The target was RNA polymerase sigma factor SigY from Paenibacillaceae.

Target sequence: MDEQELIRKAQRGDAESLAQLLRQHYAFVRSYMLKATLNDQLAADLTQDAVLKAMERIRLYNGQSRFSSWLITIATRLFLDHLRRSKRERLWRDQEQRRMRWSAVSRGDVWPEALDALDALDEDMRIPVILKHYYGYTYEEIGAMLQLAAGTVKSRVHYGLQQVRKELADDEQ

Starting minibinder sequence: EEEEEEEEESEERLKKKIKEFRKKFKELREQAKEAKEEGGDDDEDNEKIEAMLVASKNKLLLDFLDSL

Backbone model:
Amino acid sequence: MDEQELIRKAQRGDAESLAQLLRQHYAFVRSYMLKATLNDQLAADLTQDAVLKAMERIRLYNGQSRFSSWLITIATRLFLDHLRRSKRERLWRDQEQRRMRWSAVSRGDVWPEALDALDALDEDMRIPVILKHYYGYTYEEIGAMLQLAAGTVKSRVHYGLQQVRKELADDEQ
Amino acid sequence: EEEEEEEEESEERLKKKIKEFRKKFKELREQAKEAKEEGGDDDEDNEKIEAMLVASKNKLLLDFLDSL
């Protein structure tokens, strides 16, 4: 069934069409959450939250962006909300969980060679770099997703790529 | 009209299913949190437990979608 037809039926309350639509995008959202979070448990939690929120808000999708872009926006905002909450709660176990995440990812999927360098980035640079470089969004699109000016996004991508280059050069030694 | 009533009934049924699923997933998140707090003895065993919990979460979501 055509994706646009699934969207129309889902927006009219057809649960089967909604489920099929989201099942088609599940792997895409999960792959993005893995790259953004570098944490398998958190990626699973946020992917589920993003899928459920998309189900609840399917009528708000207006077609001005691709459906995948709309899903990524939901997922990204959920991750940013998590970061604000966990910073306040001080439950962050970043270093040990990063090692576990890298091991699981290395065994499961082929990652670009730059992903180890992405681990060194703060999330405020990592997310824009992934969205721009890996997924091909424009600075304006990323700015809309992150509620940032396009110039700020461009700056963060620039500094993030410099850091990645630095990390890759150190690995050569 | 009659078409609008069917849409409202279908939407309400979906909302109920989502609400029930959120409760099940919330319970799974709490169980996973408790397992991590209790399982601090061995890094290799903790890695296996975490992988099982991630797999359980993914299966629960996909099973829910298949049930619709």
């Amino acid at each position: 069934m055509d994706e646009q037809e699934l969207i129309r039926k889902a927006q009219r309350g057809d649960a089967e069409s909604l489920a099929q639509l989201l099942r088609q995008h599940y792997a895409f959202v999960r792959s993005y959450m893995l790259k953004a979070t570098l944490n398998d448990q958190l990626a699973a939690d946020l992917t589920q939250d993003a899928v459920l929120k998309a189900m609840e808000r399917i009528r708000l999708y207006n077609g001005q962006s691709r459906f995948s872009s709309w899903l990524i926006t939901i997922a990204t905002r959920l991750f940013l909300d998590h970061l604000r909450r966990s910073k306040r709660e001080r439950l962050w176990r970043d270093q040990e969980q990063r090692r576990m995440r890298w091991s699981a990812v290395s065994r499961g999927d082929v990652w670009p060679e730059a992903l180890d360098a992405l681990d060194a980035l703060d999330e405020d640079m990592r997310i824009p770099v992934i969205l721009k470089h890996y997924y091909g969004y424009t600075y304006e699109e990323i700015g809309a997703m992150l509620q940032l000016a396009a110039g700020t996004v461009k700056s963060r991508v620039h500094y993030g790529l410099q850091q990645v280059r630095k990390e890759l050069a150190d690995d050569e030694q | 009209e009659e078409e609008e009533e069917e849409e409202e009934e279908s939407e309400e049924r979906l909302k109920k299913k989502i609400k029930e699923f959120r409760k099940k997933f919330k319970e799974l998140r709490e169980q996973a949190k408790e397992a991590k707090e209790e399982g601090g003895d061995d890094d290799e065993d903790n890695e296996k437990i975490e992988a099982m919990l991630v797999a359980s979460k993914n299966k629960l979501l996909l099973d829910f979608l298949d049930s619709l």

All structures and binding outcomes described here were predicted by computation, and none was measured in an experiment.

The first candidate combined the binder edits E3->D and N58->Q, which left the modelled interaction about the same. The shorter D3 lost a salt bridge to target R12, while Q58 rested against target Y26 instead of hydrogen bonding to it. Neither edit was kept.

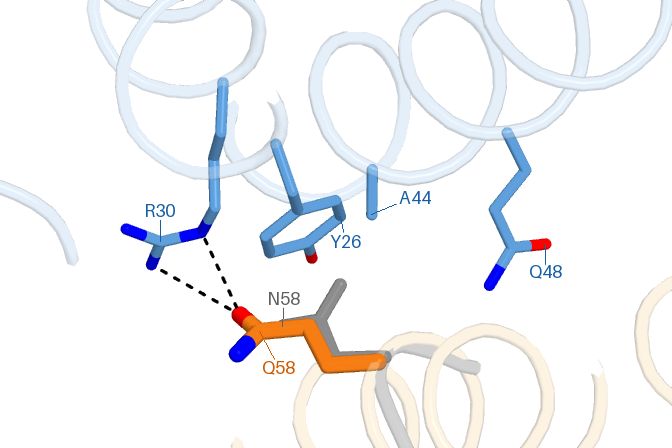
N58->Q near target Y26 and R30, with the old side chain gray, the new one orange and target residues blue. These views use one predicted model apiece and draw its polar contacts as dashes; the text goes by what most predictions agree on, which may be fewer bonds.

With L62->V and F64->Y, the second candidate came out behind the starting design in the prediction. The smaller V62 only grazed target Y26, and Y64 held on to target M55 but lost L52. Reduced hydrophobic packing at either position could explain the decline.

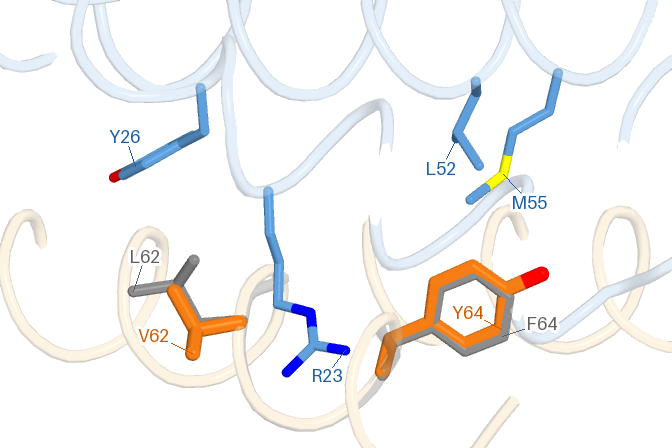
F64->Y and L62->V with target R23, Y26, L52 and M55.

Together, V54->R and L61->Y were predicted to be very harmful. V54 had lain against target D40 and Q41, and L61 among target Y26, Q48 and V51. The candidate could not be placed reliably on the target, so crowding by the larger side chains remained a conjecture.

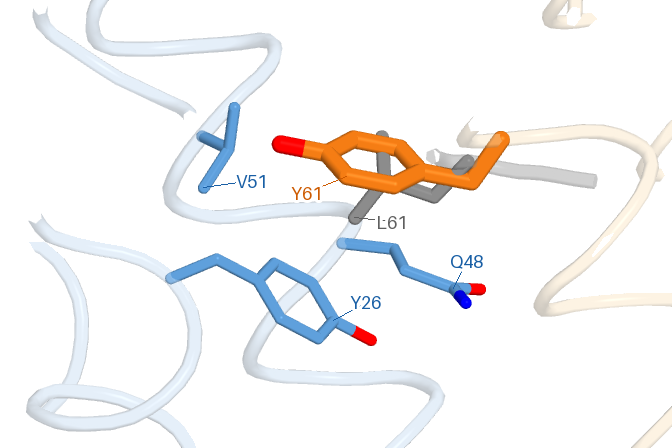
L61->Y among target Y26, Q48 and V51.

The edits D43->N and L68->I weakened the modelled interaction. Binder position 43 made no lasting contact in either form. At the binder's C terminus, isoleucine retained target A19 but lost A15, which may have outweighed a new hydrogen bond from binder S10 to the backbone of target G13.

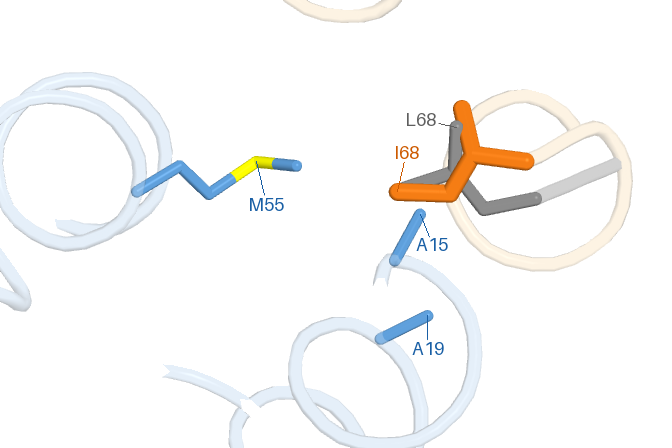
L68->I beside target A15, A19 and M55.

A candidate carrying R22->Y and L68->R fell far behind in the prediction and had no dependable bound structure. The edits removed an arginine that had touched target L52 and paired with E56, and put a charge where leucine had met target A15 and A19. Either could have been responsible.

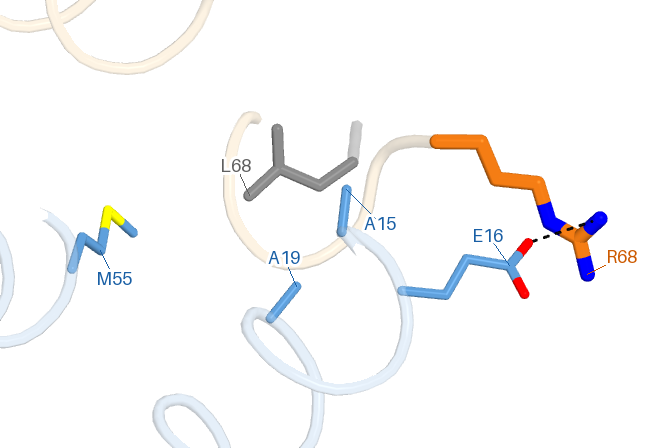
L68->R beside target A15, E16 and A19.

On its own, V54->P was predicted to be harmless, with no clear gain. Although proline often disturbs helices, here it preserved the second helix's packing against target D40 and Q41. Elsewhere, binder R29 lost its contacts with target D45, and binder N58 settled against target Y26. The starting design remained the best design so far.

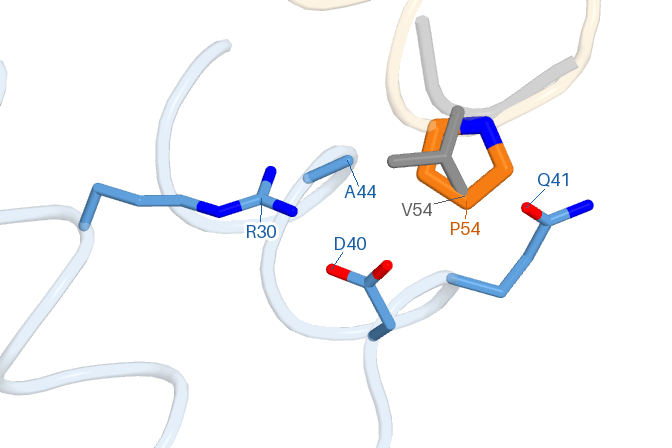
V54->P near target D40, Q41 and A44.

Pairing E3->D with F25->Q strengthened the modelled interaction. In the first helix, F25 had merely leaned on target Q48, whereas glutamine hydrogen bonded to both Q48 and D49, and binder R29 also gained a hydrogen bond to target Q48. An amide probably suited this polar patch better than an aromatic ring, although it was not tested alone. D3 again gave up the salt bridge to target R12. Both edits were carried forward in the new best design so far.

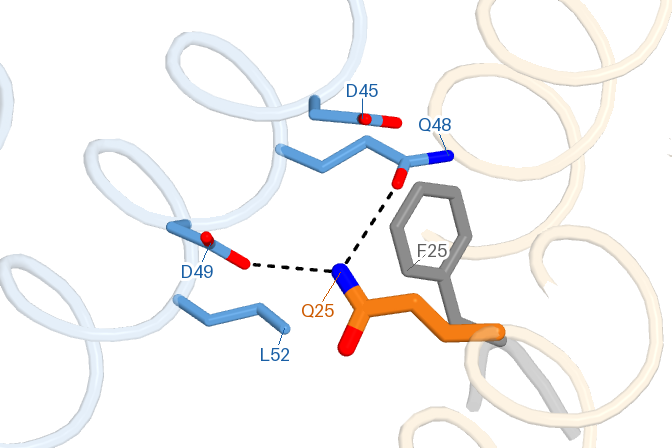
F25->Q facing target Q48, D49 and L52.

On that background, R29->F made the modelled interaction much weaker. Arginine had formed salt bridges with target D45 and D49 and hydrogen bonds with Q48 and the D45 backbone. Phenylalanine, with neither a charge nor a side-chain donor, found no stable partner, and binder Q25 lost its bond to target D49.

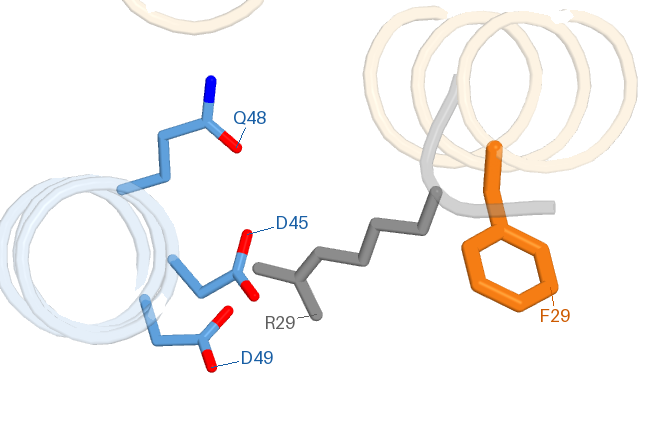
R29->F opposite target D45, Q48 and D49.

The next candidate, I18->R with R29->N, came out far behind in the prediction. R18 packed against target L52, which isoleucine had only brushed, but N29 kept none of the arginine's contacts. Short and neutral, asparagine was presumably unable to span target D45 and D49.

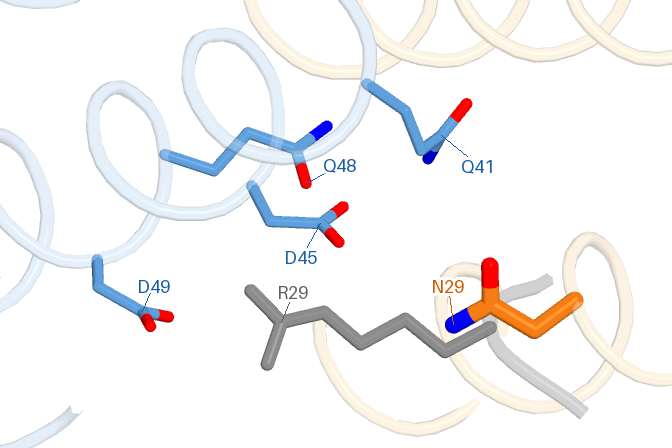
R29->N with target Q41, D45, Q48 and D49.

Combining R29->K with V54->P was predicted to be harmful. P54 still met target D40 and Q41, but K29 made no persistent contact, and binder K57 lost its hold on target Q41 and A44. Since the proline alone had been tolerated in the starting design, the result suggested that position 29 needed arginine's branched hydrogen-bonding group as well as its charge.

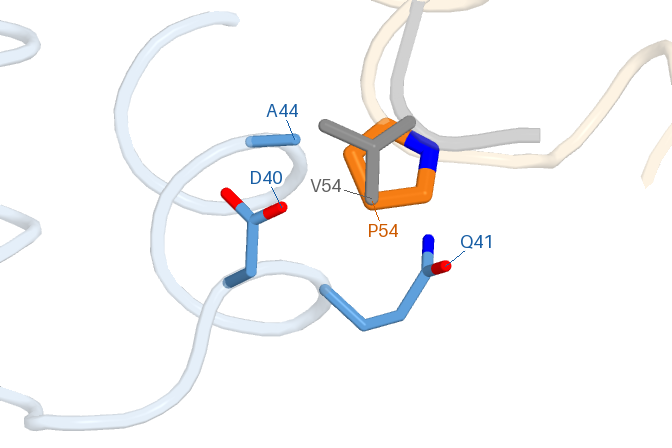
V54->P alongside target D40, Q41 and A44.

The single edit A51->K made little difference to the prediction and was not retained. Alanine had made no regular contact, and the longer lysine only skimmed target S103, consistent with a position at the edge of the interface.

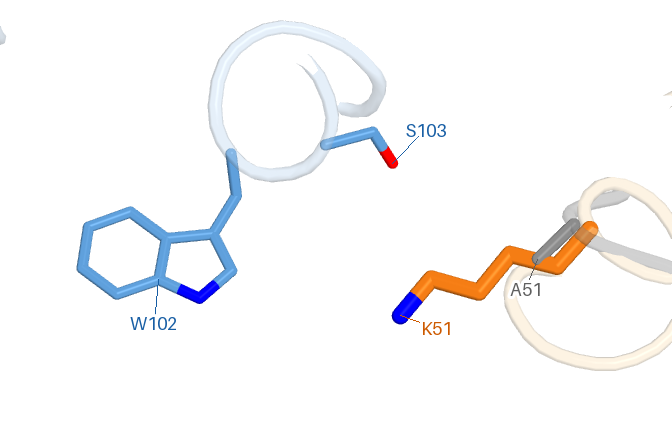
A51->K near target W102 and S103.

When F21->H accompanied V54->P, the modelled interaction became far weaker, and no trustworthy binding arrangement emerged. F21 had covered target L52. Given the earlier tolerance of proline, the likelier cause was a smaller, more polar ring at this hydrophobic contact.

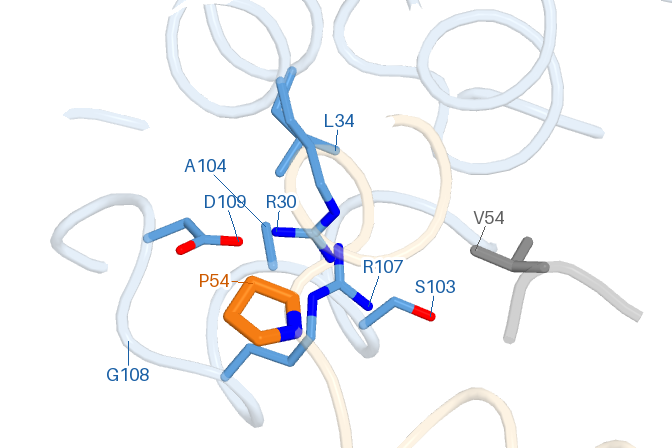
V54->P in the candidate laid onto the earlier design's pose, with target R30, L34, S103 and R107.

L60->F and L61->E were jointly predicted to be very harmful. L60 had scarcely reached target Q48, but L61 had nestled among target Y26, T47, Q48 and V51. Burying a carboxylate there would probably be costly, though the candidate's placement was too uncertain to show this.

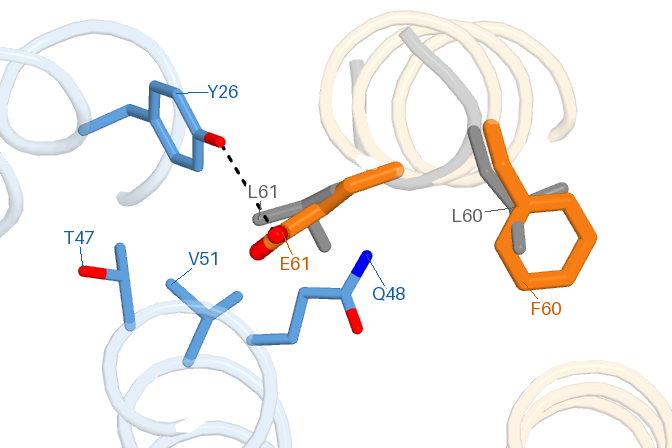
L61->E and L60->F with target Y26, T47, Q48 and V51.

The candidate with Q25->E and K57->V dropped far behind in the prediction. Q25 had hydrogen bonded to target Q48 and D49, while K57 had engaged target Q41, A44 and Q48 and formed a salt bridge with D45. No reliable complex was obtained, but adding an acid and removing a base plausibly worked against this acidic stretch.

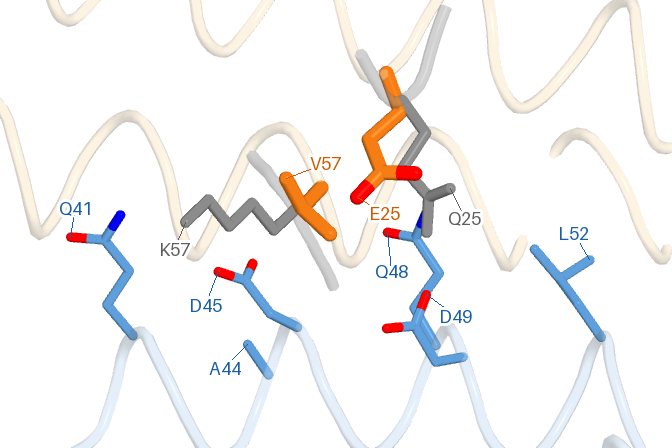
K57->V and Q25->E with target Q41, D45, Q48 and D49.

Introducing E11->F and E50->D put the next candidate ahead in the prediction. Position 11 exchanged a salt bridge to target R59 for broad packing against target Q11, R12, G13, I58 and R59, and binder E8 took over the salt bridge. D50 kept a backbone hydrogen bond with target Q41, lost the other bond to it, and no longer sat close to the like-charged target E96. Added packing, reduced repulsion or both may have helped, and this became the best design so far.

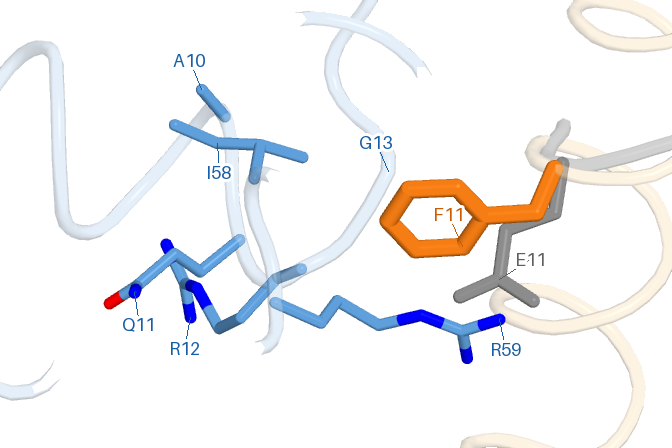
E11->F among target Q11, R12, G13, I58 and R59.

Made from that design, a candidate with K57->R and L65->K had a much weaker modelled interaction and no well-defined position on the target. L65 had lain against target A19, L22, R23 and M55, a largely nonpolar site where lysine would probably fit poorly. The bulkier R57 might also have upset the polar contacts of the original lysine.

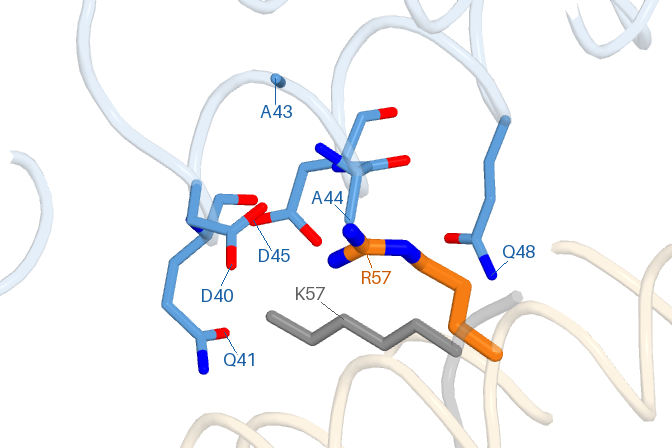
K57->R in the candidate laid onto the earlier design's pose, with target Q41, A44, D45 and Q48.

N58->D, made alone, was predicted to be helpful and was kept. Aspartate preserved the hydrogen bond and packing with target Y26 and added a salt bridge to target R30. The gain probably came from supplying a complementary charge with almost no change in shape.

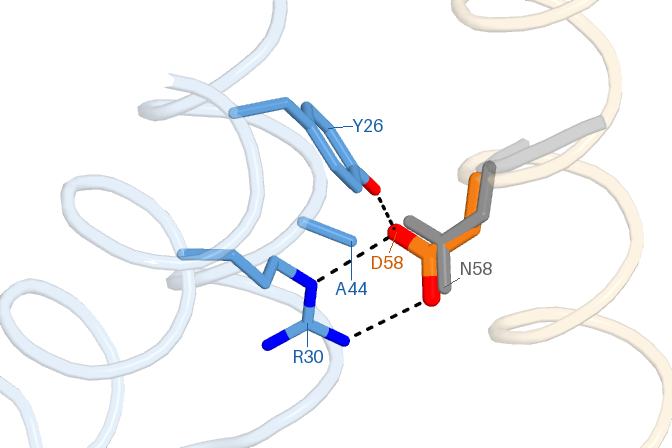
N58->D beside target Y26, R30 and A44.

The best design overall carried E3->D, E11->F, F25->Q, E50->D and N58->D. It came out far ahead of the starting design in the prediction, with a confidently modelled interface.

Final sequence: EEDEEEEEESFERLKKKIKEFRKKQKELREQAKEAKEEGGDDDEDNEKIDAMLVASKDKLLLDFLDSL

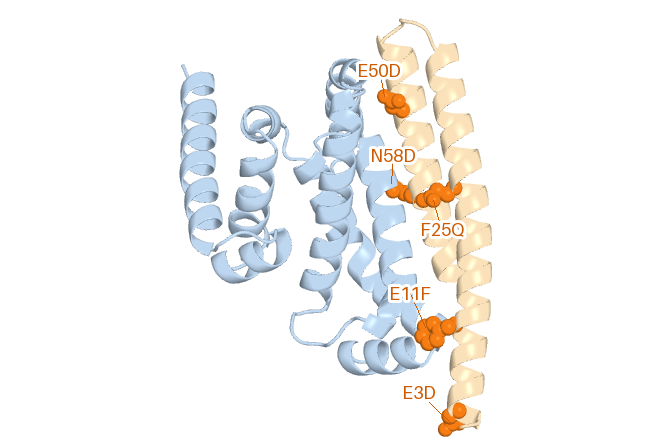
The final complex, with the target pale blue, the binder pale orange and side chains that differ from the start as orange spheres.

Overall, the predictions favored a binder that met target D45, Q48 and D49 with hydrogen-bond donors and positive charge: glutamine at 25, specifically arginine at 29, and lysine at 57. Beside this polar network, they favored keeping binder F21 and F64 against target L52, binder L61 and L62 against target Y26, and binder L65 and L68 around target A19. Aspartate at binder position 58 suited target R30, and an aromatic ring at 11 was favored together with a shorter acid at 50. Binder positions 3 and 51 tolerated the edits tried, and 54 accepted proline. The predictions argued against replacing binder R29 and, less directly because those edits came in pairs, against making binder positions 21, 61, 65 or 68 polar or charged, or making the surface opposite target D45 and D49 more negative.